# Side-chain changes in a nanobody against dinitrogenase iron-molybdenum cofactor biosynthesis protein

The target was dinitrogenase iron-molybdenum cofactor biosynthesis protein.

Target sequence: MDSQTPTTRQIKVAIATGDGISVTEHFGYATRFQIWDFADGSPRQLETRPNRPACGADRSAQRREPMDESVELVADCRAVIVARIGECGVDRLTALGILAFETEDAVDSAVRELAESGLLRERVVS

Starting nanobody, numbered sequentially along the chain: DVQLVESGGGLVQPGGSLRLSCAASGFTFSDYNMGWFRQAPGKEREFIGTIYGSNGYTWYAVSEKGRFTISRDNSKNTLYLQMNSLRPEDTAVYYCARPSGRTSKLLFDYWGQGTLVTVSS

Predicted starting complex, target first:
């Protein structure tokens, strides 16, 4: 049962980082995403979501497309911050109204700058 | 004192390219990260990206899927935006911007007057 009873809506941002220090990962092949909550004006880390193929689970010729897994992992986020993302990934996220940013800055810097920027205030759906 | 003057806008056909320039004065250009924004009629200003003054690293909003590239020439106090594969939805006034402080990357205080890019056949 997915009851939609939001009293304070979290604004989640996914960050593709391998070392937890810098934005380092391609969106489609990221081993994990750090998830941050931006809603209360002081961003805080909520969790880390591992990407399933990251642990050497690339078995046989029937692996899922890495792009599909990454999109599913961030579907509840307002934005993603990645080192790189291709045109297919951008199209997929745009269709879901999810913003995408490319940078190789430090994670802490990226979070602070984005929180102060006003860039998250719009949710682009249509 | 701080002045940013964009140029290079104009009418271009879909699929075409333009390079915009932003001449900066009144501050030490190489000390500041610099950004590009655009604003289509009736829409809010849209962030394109920032290029860092110290190391040339970039931060892009990627809605243009790599069609736009920011560069700078610190010896000429000039910021550039290379736009390729232009589409009608790229029609907008393009603004260069300087951040509030020397370390700021996404929070901008100073804006040029803008240069109009029209993509139409």

The structures and binding effects described here, however plausible, were computed rather than measured.

## Candidate 1

The first changes were W59Y and K105R. The binder's W59, in CDR2, had rested against target F101, T103, A110 and L114. Its K105, in CDR3, had formed a salt bridge with target D105 and a hydrogen bond with S109, while lying against E113 and making a backbone hydrogen bond to it.

Predicted binding was far weaker, and the starting sequence remained the working design. No reliable binding pose emerged. Although both changes were conservative, tyrosine's smaller ring or arginine's bulkier tip may have spoiled a close fit.

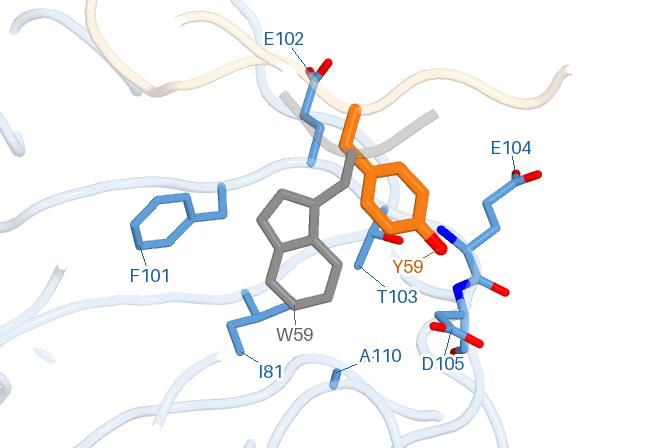
W59Y is overlaid on the earlier pose, with the old side chain gray, the new one orange, and target residues including F101, T103 and A110 blue. Dashes in these pictures mark polar contacts in a single prediction; the text counts only contacts that most of the models share.

## Candidate 2

K105I was paired with D109V, both in CDR3. The lysine had bonded to target D105, S109 and E113, whereas the binder's D109 had no lasting contact with the target.

This candidate underperformed in silico and was set aside. Isoleucine kept the packing and backbone bond with target E113 but lost the links to D105 and S109. Losing lysine's charged tip was the likely cost, though D109V may have contributed.

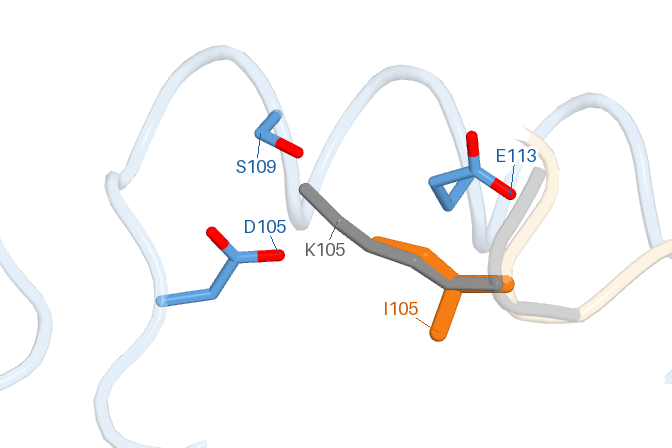
K105I is shown with target D105, S109 and E113.

## Candidate 3

Next came Y52F and S104G. The binder's Y52, in CDR2, had leaned on target D105 and hydrogen-bonded to it, while S104, in CDR3, had only grazed target E113.

Predicted affinity was much lower, so neither change was kept. The complex could not be modelled with confidence. Phenylalanine lacks the hydroxyl that lets tyrosine bond to a carboxylate, and glycine may have loosened CDR3.

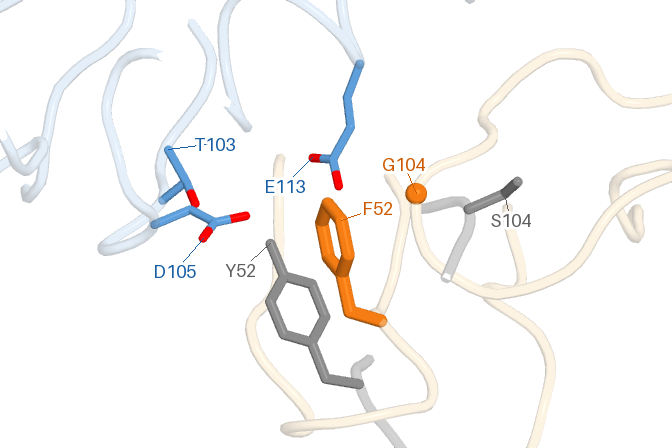
Y52F and S104G appear beside target T103, D105 and E113.

## Candidate 4

K105L and L106A altered neighbors in CDR3. The lysine had supplied the salt bridge to target D105, and L106 had lain against target E113 and S117, with a backbone hydrogen bond to E113.

The pair badly underperformed the working design in silico and gave no dependable pose. Removing a charge while shortening the adjacent side chain plausibly weakened both the polar and nonpolar parts of this loop's grip.

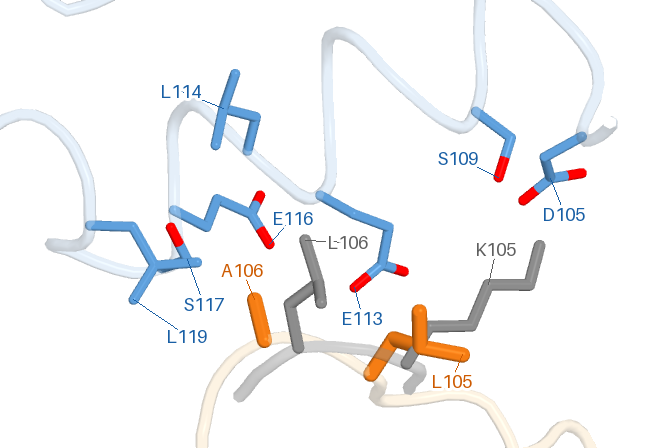
K105L and L106A are overlaid on the earlier pose near target D105, S109, E113 and S117.

## Candidate 5

This candidate combined Y52K with K105R, replacing two binder residues that had both bonded to target D105.

Predicted binding fell far below that of the working design, and the nanobody's placement was uncertain. Both new side chains were positive, which suggests that complementing the aspartate's charge was not enough without suitable shape and reach.

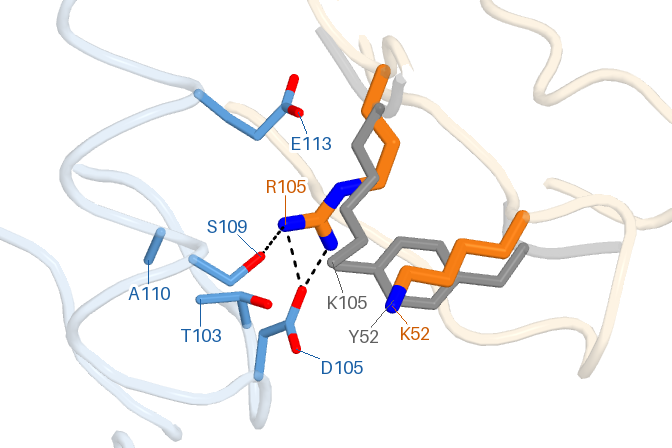
Y52K and K105R are shown with target T103, D105, S109 and E113.

## Candidate 6

Here Y52F accompanied L106E. The tyrosine had hydrogen-bonded to target D105, and the leucine had sat against target E113 and S117.

The result was much lower predicted affinity, leaving the working design unchanged. No trustworthy pose was available. Besides the missing hydroxyl, a likely problem was repulsion between the new glutamate and target E113.

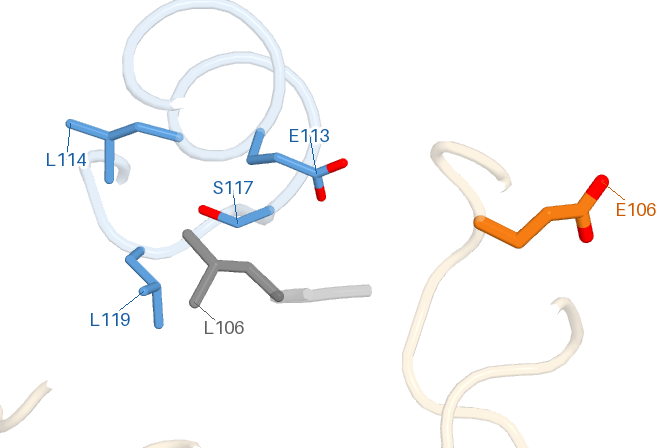
L106E is overlaid on the earlier pose among target E113, L114, S117 and L119.

## Candidate 7

K105P and L107K were tried together in CDR3. The binder's K105 had engaged target D105, S109 and E113, while its L107 had just brushed target E116.

Predicted binding was weaker, and both changes were dropped. The new contacts could not be assigned reliably. Proline cannot form lysine's salt bridge and restricts the backbone, but its effect could not be separated from that of L107K.

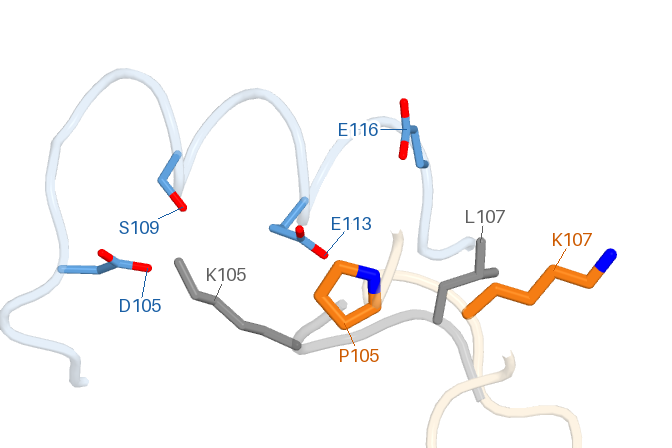
K105P and L107K are overlaid on the earlier pose beside target D105, S109, E113 and E116.

## Candidate 8

Y52N and W59I replaced two aromatic residues of CDR2. The tyrosine had met target D105, and the tryptophan had covered target F101, T103, A110 and L114.

In silico, this candidate underperformed the working design by a wide margin. It had no convincing pose. Asparagine can hydrogen-bond and isoleucine is hydrophobic, but they probably lacked the reach and broad surfaces of the rings.

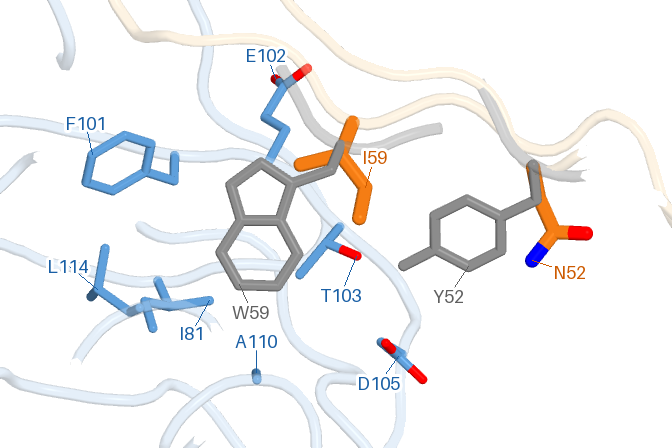
Y52N and W59I are overlaid on the earlier pose near target F101, T103, D105, A110 and L114.

## Candidate 9

Y57N and T58M also lay in CDR2. The binder's Y57 had made only glancing contact with target E104, and T58 had formed a backbone hydrogen bond with target T103.

Predicted binding was stronger, and this became the working design. N57 had no persistent target contact, M58 only skimmed target E102 and T103, and the binder's W59 gained a hydrogen bond to target D105. The benefit may have come indirectly from a small adjustment of the loop, with neither change separately creditable.

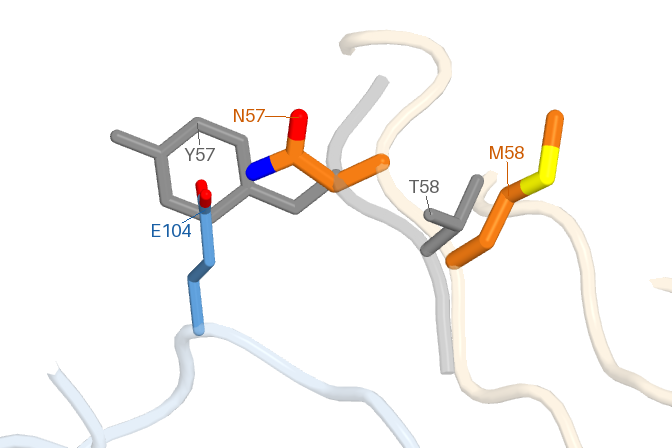
Y57N and T58M are shown with target E104.

## Candidate 10

M58T restored the threonine, and S104D added an acid to CDR3. The methionine had lightly touched target E102 and T103, as the serine had target E113.

This candidate outperformed the working design in silico and replaced it, carrying N57, T58 and D104 forward. Both positions kept their faint contacts, and the binder's W59 lost its bond to target D105. The contacts did not explain the gain, but that bond was evidently dispensable.

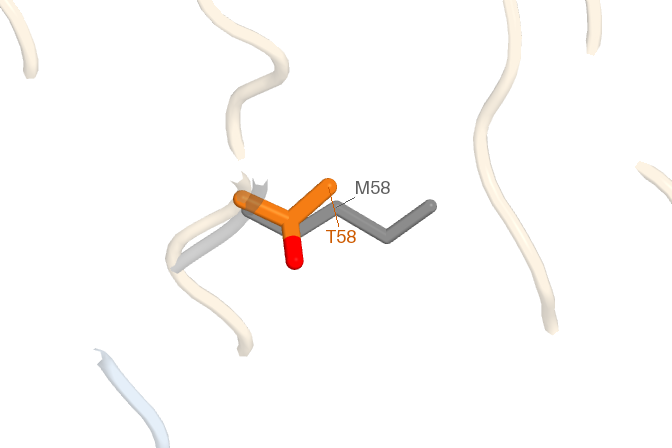
M58T is shown with no target residue near enough to be drawn.

## Candidate 11

The next changes were Y52T and L106Y. The tyrosine had bonded to target D105, while the leucine had by now nestled against target E113, L114 and S117.

Predicted affinity was far lower, and the pair was discarded. No pose was clear enough to interpret. Threonine may have been too short to reach the aspartate, and tyrosine too bulky or polar for the leucine's place.

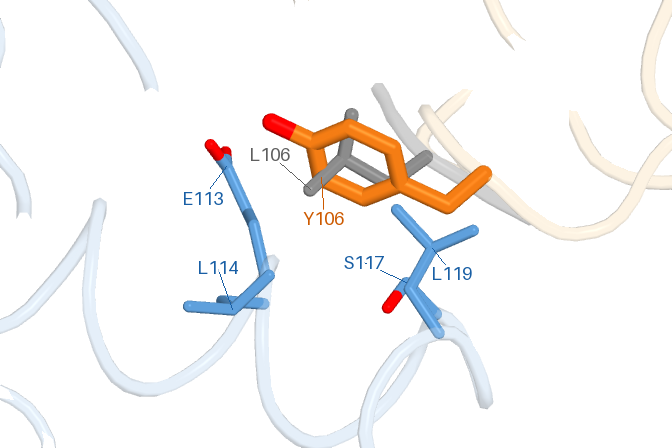
L106Y appears among target E113, L114, S117 and L119.

## Candidate 12

W59L was combined with L106K. The tryptophan had rested on target F101, T103 and A110, and the leucine on target E113, L114 and S117.

Much weaker predicted binding left the working design in place. The nanobody shifted, with L59 retaining only target F101 and K106 merely grazing target E116. The binder's N33 and Y52 picked up contacts with target E113, and its F47 with target F101, but its K105 lost the bonds to target D105, S109 and E113. Hydrophobic packing therefore seemed to help hold the polar contacts in register.

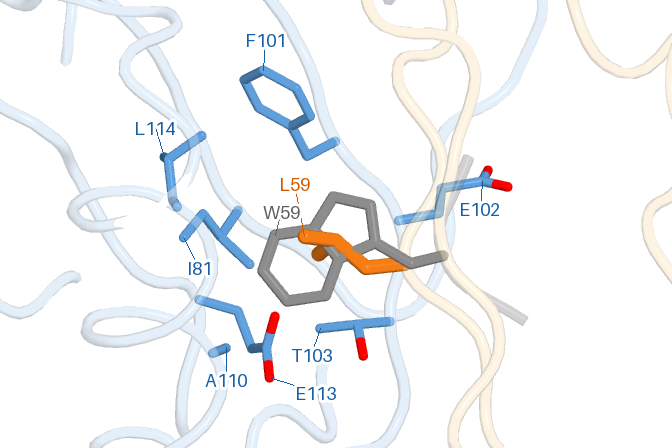
W59L is shown with target residues including F101, T103, A110 and L114.

## Candidate 13

G101S and D104S changed CDR3, the latter restoring the original serine. The glycine had made no regular target contact, and the aspartate had only brushed target E113.

Predicted affinity was higher, so both changes entered the working design. The serines made no new target contacts, but the binder's W59 now also reached target I81. Replacing glycine may have steadied the loop, or removing a negative charge near target E113 may have helped. The second idea is tentative, since that aspartate had arrived as part of an improvement.

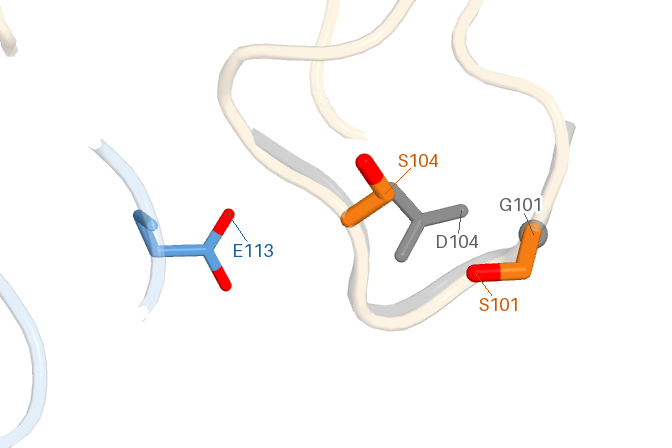
G101S and D104S are shown with target E113.

## Candidate 14

Y52G came with L106F. In the working design, Y52 had hydrogen-bonded to both target T103 and D105, and L106 had lain against target E113 and S117.

The candidate greatly underperformed in silico and was not retained. In a shifted pose, G52 had no stable target contact, while F106 pressed against target F101, E113, L114 and L119, and the binder's L107 met target E116. This extra packing apparently could not offset the lost tyrosine, or the larger ring itself displaced the binder.

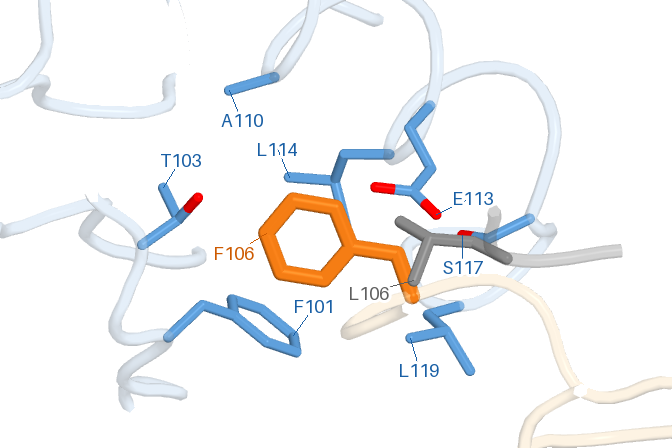
L106F appears among target F101, E113, L114, S117 and L119.

## Candidate 15

Y52A and W59S were introduced together. The tyrosine had bonded to target T103 and D105, and the tryptophan had spanned target I81, F101, T103, A110 and L114.

Predicted binding was far weaker than for the working design, with no well-defined pose. The two small side chains probably gave up the tyrosine's hydrogen bonds and left the largely hydrophobic patch uncovered.

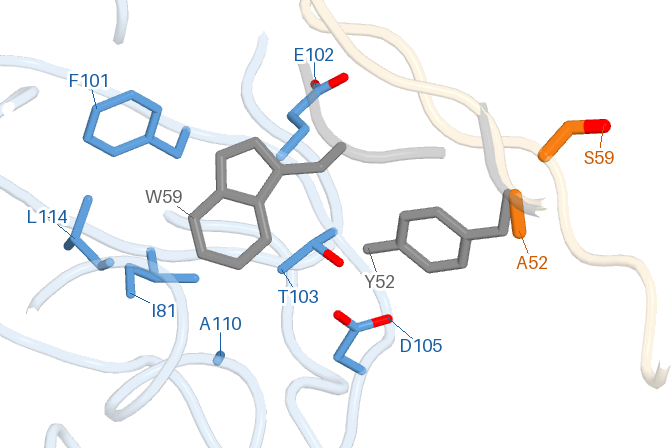
Y52A and W59S are overlaid on the earlier pose near target I81, F101, T103, D105 and L114.

## Candidate 16

This candidate carried W59L and S104Y. The tryptophan had covered the patch around target F101, while the serine had made slight contact with target E113.

Predicted affinity was much lower, and the working design stood. No credible pose was obtained. As in candidate 12, leucine may have been too small to stand in for tryptophan, although the new tyrosine could also have crowded CDR3.

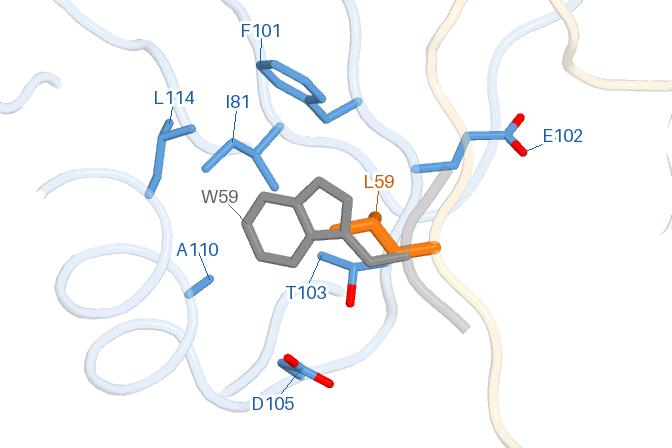
W59L is overlaid on the earlier pose among target I81, F101, T103, A110 and L114.

## The resulting design and what the target favors

Candidate 13 was the best overall, with far stronger predicted binding than the start. It differed from the start only by Y57N and G101S.

Final sequence: DVQLVESGGGLVQPGGSLRLSCAASGFTFSDYNMGWFRQAPGKEREFIGTIYGSNGNTWYAVSEKGRFTISRDNSKNTLYLQMNSLRPEDTAVYYCARPSSRTSKLLFDYWGQGTLVTVSS

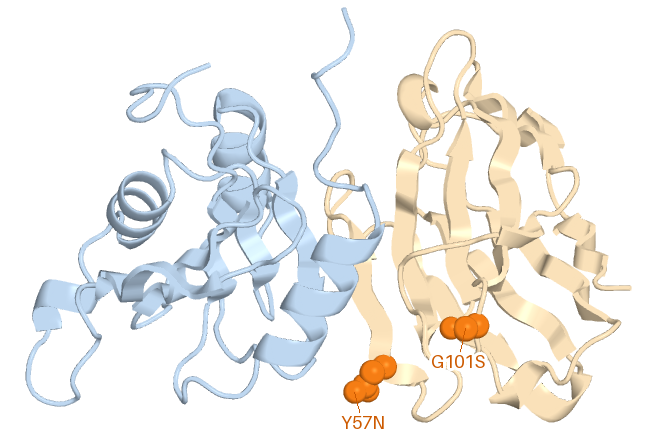
The final complex shows the target in pale blue and the binder in pale orange, with the Y57N and G101S side chains as orange spheres.

In the modelled complex, the nanobody's framework shared the interface with its loops. Binder Y60 and V62 paired backbone to backbone with target strand residues E102 and A100, and binder T58 made a backbone bond to target T103. The binder's F47, A61 and V62 added nonpolar packing, and its R87 formed a salt bridge with target E87.

Alongside that strand pairing, the predictions favored four binder side chains: a hydroxyl-bearing ring at Y52 for target T103 and D105, a large aromatic at W59 for the patch around target F101, a lysine at 105 for target D105 and S109, and a medium-sized aliphatic residue at L106 against the helix bearing target E113 and S117. Every candidate that altered any of them underperformed in silico, although the changes always came in pairs, leaving individual costs uncertain.

The predictions thus argued against shrinking those rings, removing the lysine's charge, putting charge or extra bulk at binder position 106, or assuming that conservative swaps were safe. They favored preserving these contacts and varying nearby loop positions that hardly met the target, as with the binder's N57 and S101.